# Nanobody design against a Nitratidesulfovibrio cofactor biosynthesis protein

A leucine on one of the target's β-strands lies against two phenylalanines of the starting nanobody. That target is the dinitrogenase iron-molybdenum cofactor biosynthesis protein from Nitratidesulfovibrio, or possibly one domain of it.

Target sequence: MNAHVCLACIEDRLATLLETAAELRCVRMIGGVPAERTVLPVPDGGPAPLIDVLSRHGVSLLVCGGIRPCWRSTVEMAGIAVLPWLSGSEADVLSALVRGRPDALAMPGCRPLSGRGGGPRRGGPCNTTDAGCLRRRRRNAGE

Starting nanobody (VHH): QVQLVESGGGLVQPGRSLRLSCAASGYSGFISRMAWYRQAPGKQRELVASISFLGLPDYADSVKGRFTISRDNGKNTVYLQMNSLKPEDTAVYYCNVDEENYWGQGTQVTVSS

Here is the predicted structure of the unmutated complex.
């Protein structure tokens, strides 16, 4: 089984928030072993350019820290699974995925509870509604 | 709401093959493990096979070498290829995600002469 996993990072660690990531560390996993690595810049302009980059590289899973619910939903609707609210190095993440225990890297208060599922009725402190889903760019104000 | 929909069961002769599939409809997000369980009448439900997101399988001893589990992460679908079927494989087969206590209707597999 091949899986192409992309980690949103600062240096060798997951960025605390997806929008602060400096690079995408993409790893092709074959039989649970890293086979190919690619480092890509994080595109500007919201979830659509990010989805374009991830899709072009055949990414099946995006691993990140904090993510706004509307970004998560948009990426997932494009057919890319999102594993959010984790912390740790690239090595920690890949090891946890191989062991089938990504919950071991969940940020405090973000571990799934009994009865958890991936459906629209997910509970937990990190699954809040994001009213700011239609993000506006404010580039000319700070330049 | 997440729903699990199993399919592919049927009545077959010993030694034949069947392929089961299960889609986690209404599910949006990461599924760490997908699994097949089976339950024969009057018996407890037992694990048959499981597979991680990375495609690393695990099998019950009674099915090793005969059954193959696989998954399609893009469709949140898990499959069970069952070869060399035996009468003792007769059961209702259920899929499961992330070891949650949530079950679909299952699909009946009957292996009989």
């Amino acid at each position: 089984m091949n899986a192409h996993v992309c980690l949103a990072c600062i240096e060798d660690r997951l960025a605390t928030l997806l929008e602060t990531a400096a690079e995408l560390r993409c790893v092709r996993m074959i039989g649970g072993v890293p086979a190919e690595r690619t480092v890509l810049p994080v595109p500007d302009g919201g979830p659509a350019p990010l989805i374009d980059v991830l899709s072009r590289h055949g990414v099946s899973l995006l691993v990140c820290g904090g993510i706004r619910p509307c970004w998560r939903s948009t990426v997932e609707m494009a057919g890319i699974a999102v594993l959010p609210w984790l912390s740790g190095s690239e090595a920690d993440v890949l090891s946890a995925l191989v062991r089938g225990r990504p919950d071991a890297l969940a940020m405090p208060g973000c571990r799934p509870l009994s009865g958890r599922g991936g459906g629209p009725r997910r509970g937990g402190p990190c699954n809040t509604t994001d009213a700011g889903c239609l993000r506006r760019r404010r580039r000319n104000a700070g330049e | 709401q997440v729903q699990l929909v199993e399919s592919g069961g049927g009545l077959v002769q010993p030694g034949r093959s069947l392929r089961l599939s299960c889609a986690a409809s209404g599910y949006s997000g990461f599924i760490s493990r997908m699994a097949w369980y089976r339950q024969a009448p009057g018996k407890q439900r037992e694990l048959v096979a499981s597979i991680s997101f990375l495609g690393l399988p695990d099998y019950a001893d009674s099915v090793k070498g005969r059954f193959t589990i696989s998954r399609d992460n893009g469709k949140n679908t898990v499959y069970l290829q069952m070869n060399s079927l035996k009468p003792e494989d007769t059961a209702v087969y259920y899929c499961n995600v992330d070891e949650e206590n949530y079950w679909g209707q299952g699909t009946q597999v009957t292996v009989s002469s």

All structures and effects described here are computed, from predicted complexes assessed at their interface, and none is measured. Residues are numbered sequentially along each chain, without an antibody numbering scheme.

The leucine is target L61, and the phenylalanines are binder F30 in CDR1 and F53 in CDR2. Each trial is compared with the baseline, the best design up to that point, which is initially the starting nanobody.

## 1. R33L

The CDR1 mutation R33L is predicted to be neutral. The arginine only grazes target G100, and leucine makes no lasting contact, so there seems to be little to lose in this pose. The baseline keeps R33.

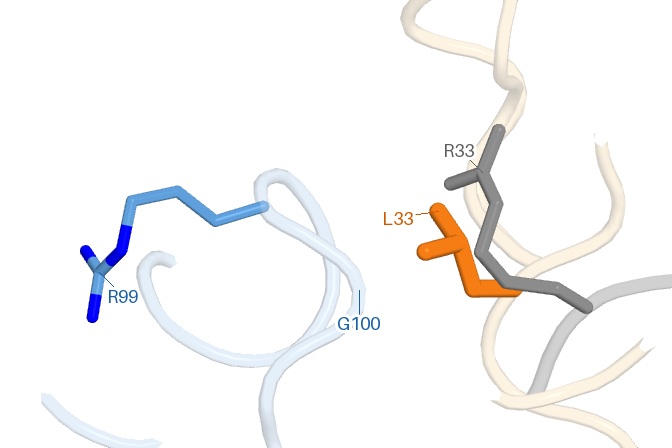
R33L near target R99 and G100, with the old side chain in gray, the new one in orange and target residues in blue. Each close-up shows one of several predicted models, with close polar atoms joined by dashes; the text follows the consensus of the predictions, so the two can differ.

## 2. F30R/L54Y

With F30R/L54Y, predicted affinity decreases sharply. Binder F30 normally rests against target L61, L83 and P102, while L54 in CDR2 meets target M29, L97 and V98. The variant cannot be placed reliably. A charge on the first nonpolar patch or a bulky ring on the second could be responsible, and both mutations are discarded.

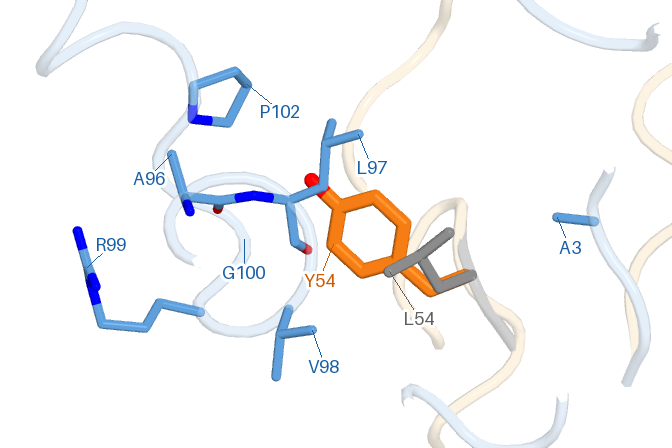
L54Y laid onto the earlier design's pose, near target A3, L97, V98 and P102.

## 3. F30N

F30N is predicted to diminish binding greatly. The model yields no trustworthy complex, and this time the change at position 30 acts alone. A small, polar amide probably cannot replace the ring's hydrophobic cover over target L61, L83 and P102. F30 stays.

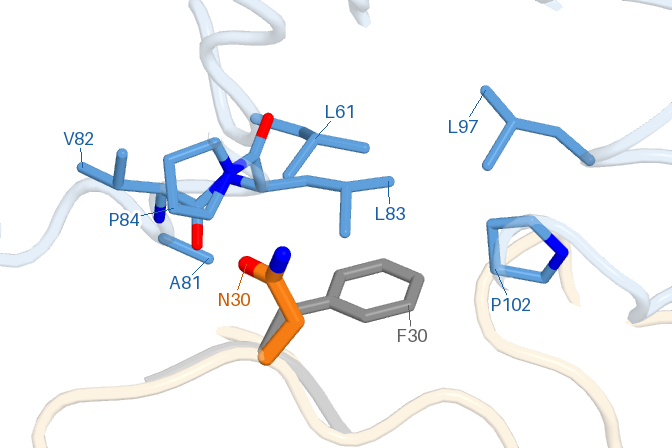
F30N laid onto the earlier design's pose, near target L61, L83 and P102.

## 4. L54Q

L54Q is predicted to be strongly deleterious, leaving the binding mode uncertain. Glutamine is close to leucine in size, but target M29, L97 and V98 offer it nonpolar side chains. Burying an amide there would likely strip away its water without supplying replacement hydrogen bonds. The baseline retains L54.

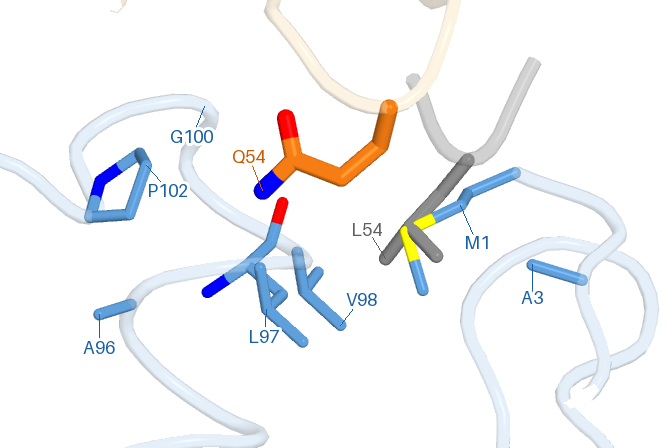
L54Q with target A3, L97, V98 and P102.

## 5. L54M/L56S

Predicted affinity decreases with the CDR2 pair L54M/L56S. Methionine preserves the contacts with target M29, L97 and V98 and also reaches V5. Binder L56 lies across target G31, G32 and V98, whereas serine only brushes the latter two. That lost coverage is the likelier cause, although the pair does not separate the effects. Neither mutation is kept.

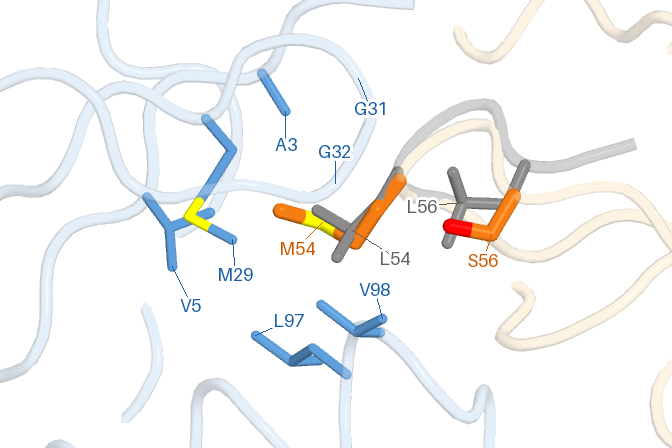
L54M/L56S with target V5, M29, G31, G32, L97 and V98.

## 6. Y27L/F30E

The CDR1 pair Y27L/F30E is predicted to diminish binding severely, and no dependable pose emerges. Binder Y27 has no persistent target contact in the baseline. Suspicion therefore falls on the glutamate, which would bring a charge to target L61, L83 and P102, though Y27L may contribute. The baseline stands.

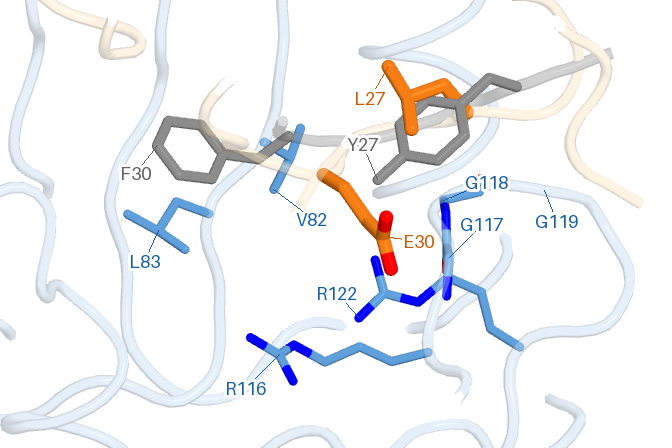
Y27L/F30E laid onto the earlier design's pose, near target V82, L83 and the R116 to G119 stretch.

## 7. S28K

S28K, in CDR1, leaves predicted affinity essentially unchanged. Serine makes only marginal contact with target E76, and lysine settles on no partner. An acidic residue nearby does not guarantee a salt bridge, especially for a flexible side chain that water can solvate. S28 remains in the baseline.

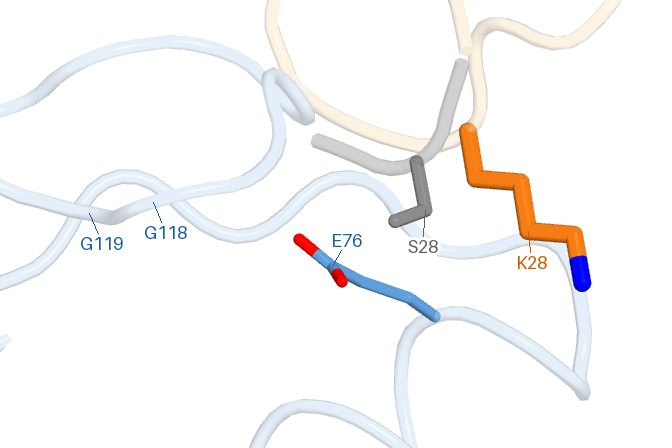
S28K near target E76, G118 and G119.

## 8. F53D

For F53D, predicted affinity decreases steeply. The phenylalanine covers target L61 and A81, both on strands, and the aspartate variant has no reliable placement. A short, charged side chain presumably leaves this hydrophobic surface uncovered and is itself costly to bury. F53 is retained.

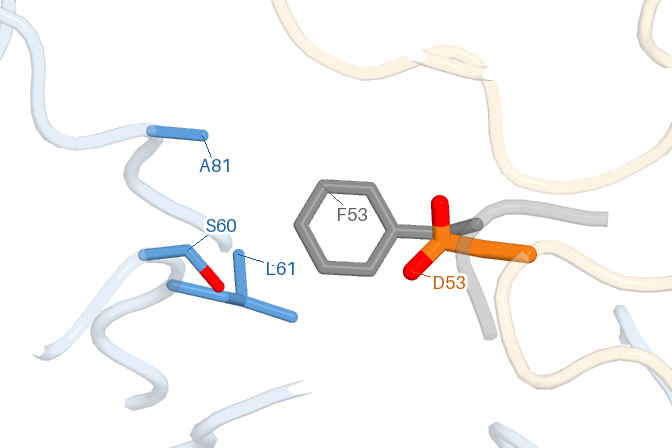
F53D with target S60, L61 and A81.

## 9. G26S/F30L

G26S/F30L is predicted to be highly deleterious. Binder G26 has no regular target contact, and leucine keeps position 30 nonpolar, yet the pose becomes uncertain. Target L61, L83 and P102 may need the breadth of an aromatic ring, or losing the glycine may disturb CDR1. The trial cannot distinguish these explanations, and the pair is dropped.

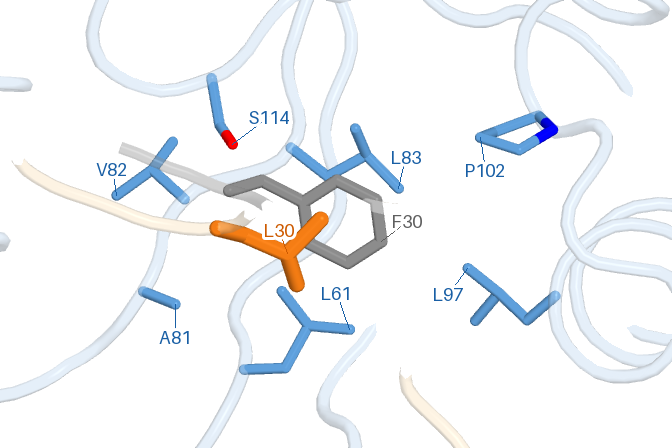
F30L with target L61, L83, L97 and P102.

## 10. S32A

S32A, in CDR1, is predicted to boost binding. Serine donates a hydrogen bond to the backbone of target G100 and touches P102. Alanine gives up that bond but sits against both P102 and target L113. Binder F30 also gains contact with L113, and binder E99 forms a salt bridge with target R101.

Removing the hydroxyl plausibly lets a nonpolar cluster form around L113, which together with the salt bridge may outweigh the lost bond. S32A enters the baseline.

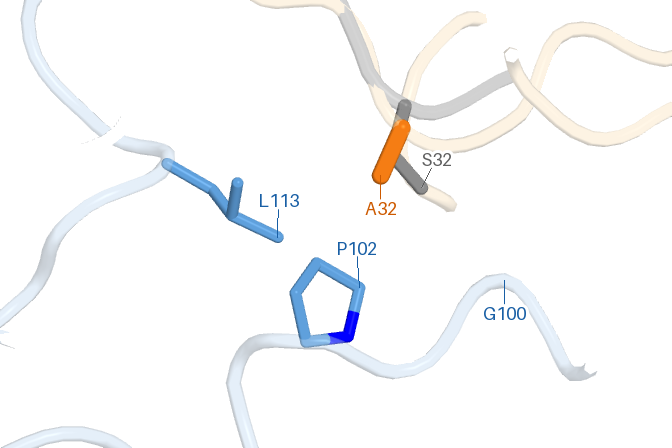
S32A with target G100, P102 and L113.

## 11. D98N

With D98N in CDR3, predicted affinity increases substantially. Aspartate already touches target L113, and asparagine keeps that contact while adding a hydrogen bond to its backbone. The two side chains have nearly the same shape, but the amide can donate to a backbone carbonyl, which a charged carboxylate cannot.

The change appears to secure more of this glycine-rich target loop: binder Y27 now hydrogen-bonds to the backbone of L113 and G115, and framework V2 meets G115. The baseline becomes S32A/D98N.

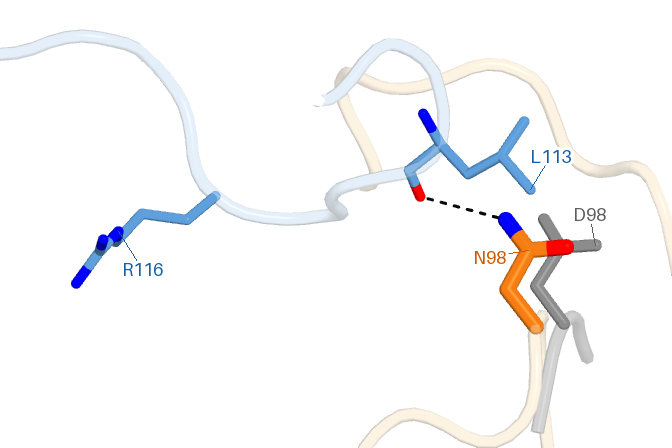
D98N with target L113 and R116.

## 12. L56G

L56G is predicted to diminish binding. Leucine spans target G31, G32 and V98, while glycine holds on to none of them. The target's glycines leave an open surface that a binder side chain can cover, and losing this cover probably explains the decline. L56 stays.

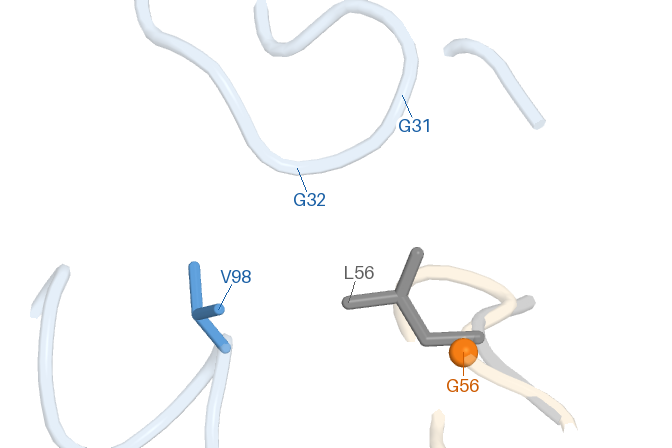
L56G with target G31, G32 and V98.

## 13. N98M

N98M is predicted to be markedly deleterious. Asparagine's hydrogen bond and side-chain contact with target L113 give way to a glancing touch on S114, and the pose shifts. Binder V2 loses target G115, while Y27 loses its bond to L113 and its contact with S114. Like aspartate, methionine has no side-chain donor, which supports a role for the amide in holding the loop. N98 is kept.

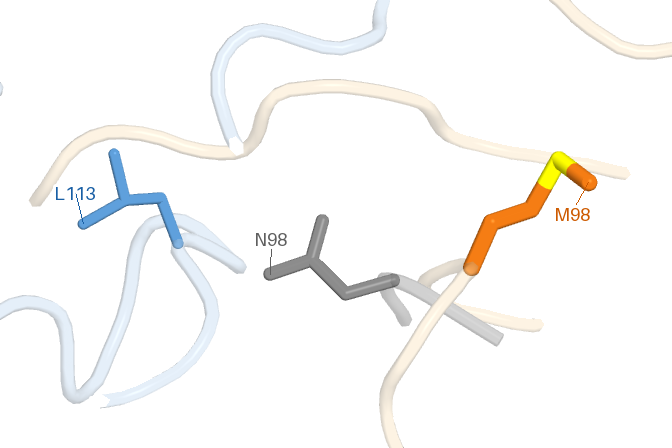
N98M beside target L113.

## 14. F30Q

Predicted affinity decreases dramatically with F30Q. By now binder F30 contacts target L61, L83 and L113, and its backbone hydrogen-bonds to that of P112. Glutamine could in principle keep the backbone bond, yet no convincing complex results. This again suggests that the ring's nonpolar bulk matters, and F30 remains.

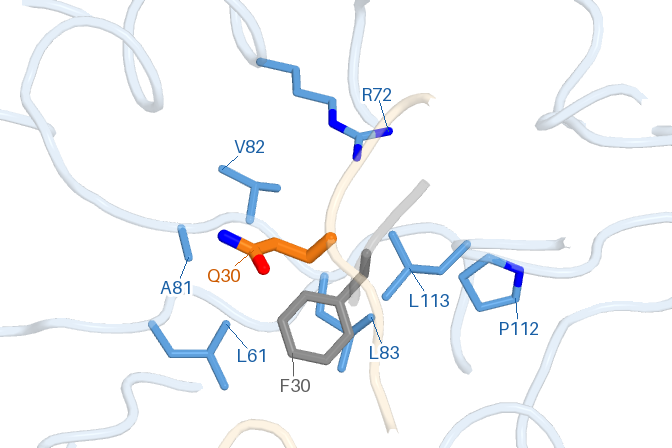
F30Q with target L61, L83, P112 and L113.

## 15. L56T

L56T is predicted to be deleterious. Threonine only skims target V98 and loses the leucine's contacts with G31 and G32. Like serine and glycine, it seems too short to span this patch. The baseline is unchanged.

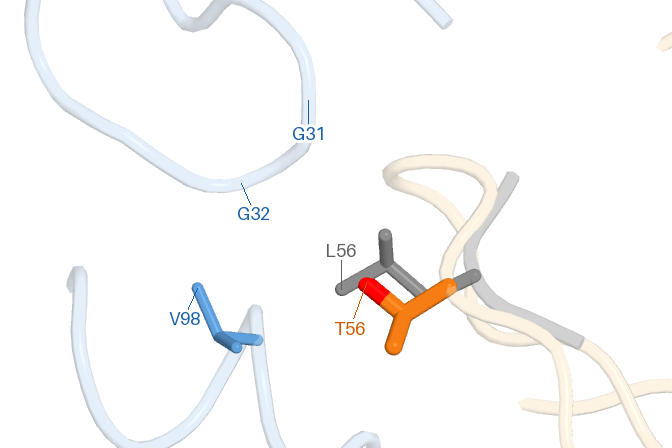
L56T with target G31, G32 and V98.

## 16. G29F

G29F, in CDR1, is predicted to diminish binding drastically. The glycine forms a main-chain hydrogen bond with the backbone of target S114, and the variant cannot be docked with confidence. Such a close approach may leave no room for a ring, or may require a conformation that favors glycine. G29 is retained.

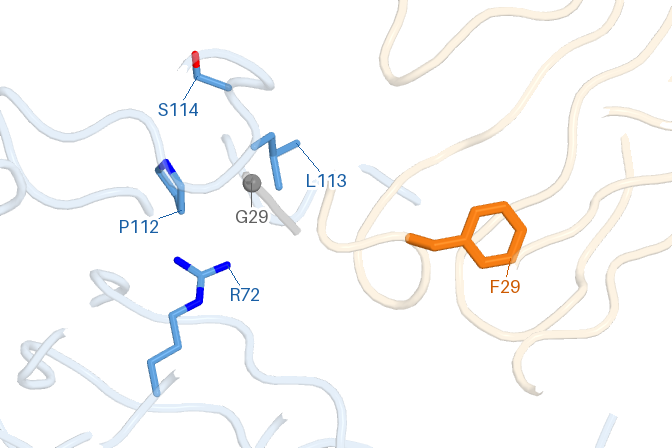
G29F laid onto the earlier design's pose, near target R72, P112, L113 and S114.

## 17. S28Y/G55Q

S28Y/G55Q is predicted to be beneficial. In the current baseline, binder S28 hydrogen-bonds to the target backbone from S114 to G117. Tyrosine gives up those side-chain bonds and instead lies against target R72, R116, G117 and G124, while the binder's main-chain bonds to R72 and G115 persist. In CDR2, glutamine turns the glycine's faint touch on target M1 into a fuller contact.

An aromatic face suits arginine side chains and exposed glycine backbone, but either mutation could account for the gain. Both are carried forward.

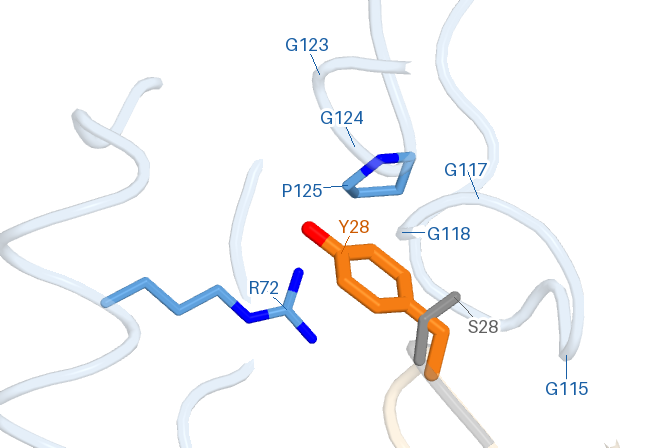
S28Y with target R72, G115, G117 and G124.

## The resulting design

The best design overall is S28Y/S32A/G55Q/D98N. Its predicted affinity is far higher than that of the starting nanobody, and its interface is modelled with confidence.

Final sequence: QVQLVESGGGLVQPGRSLRLSCAASGYYGFIARMAWYRQAPGKQRELVASISFLQLPDYADSVKGRFTISRDNGKNTVYLQMNSLKPEDTAVYYCNVNEENYWGQGTQVTVSS

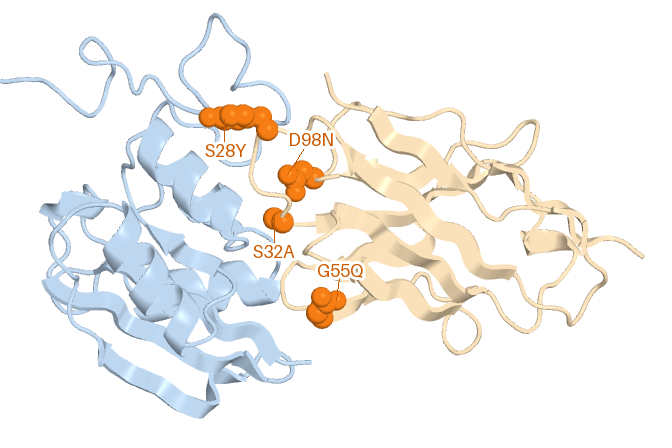
The final complex, with the target in pale blue, the binder in pale orange and the side chains that differ from the start as orange spheres.

## What this target wants from a binder

The predictions favor a hydrophobic center. Binder F30 covers target L61, L83 and L113, and no variant replacing it is tolerated, although leucine, arginine and glutamate appear only alongside other mutations. F53 covers target L61 and A81. Position 54 suits a nonpolar side chain against target M29, L97 and V98, and position 56 favors leucine's reach over target G31, G32 and V98.

They also favor close pairing with the target loop from P112 to G117. Binder A32 offers L113 a small nonpolar surface, N98 supplies an amide for its backbone, and Y27 and G29 add further hydrogen bonds to the loop. Y28 and Q55 are favored as a pair. Binder E99 and R33 form salt bridges with target R101 and D103, respectively, but their contributions in the final pose are untested.

The changes to avoid, on these predictions, are polar or charged replacements at binder positions 30, 53 and 54, short side chains at 56, a bulky ring at 29, and loss of the hydrogen-bond donor at 98.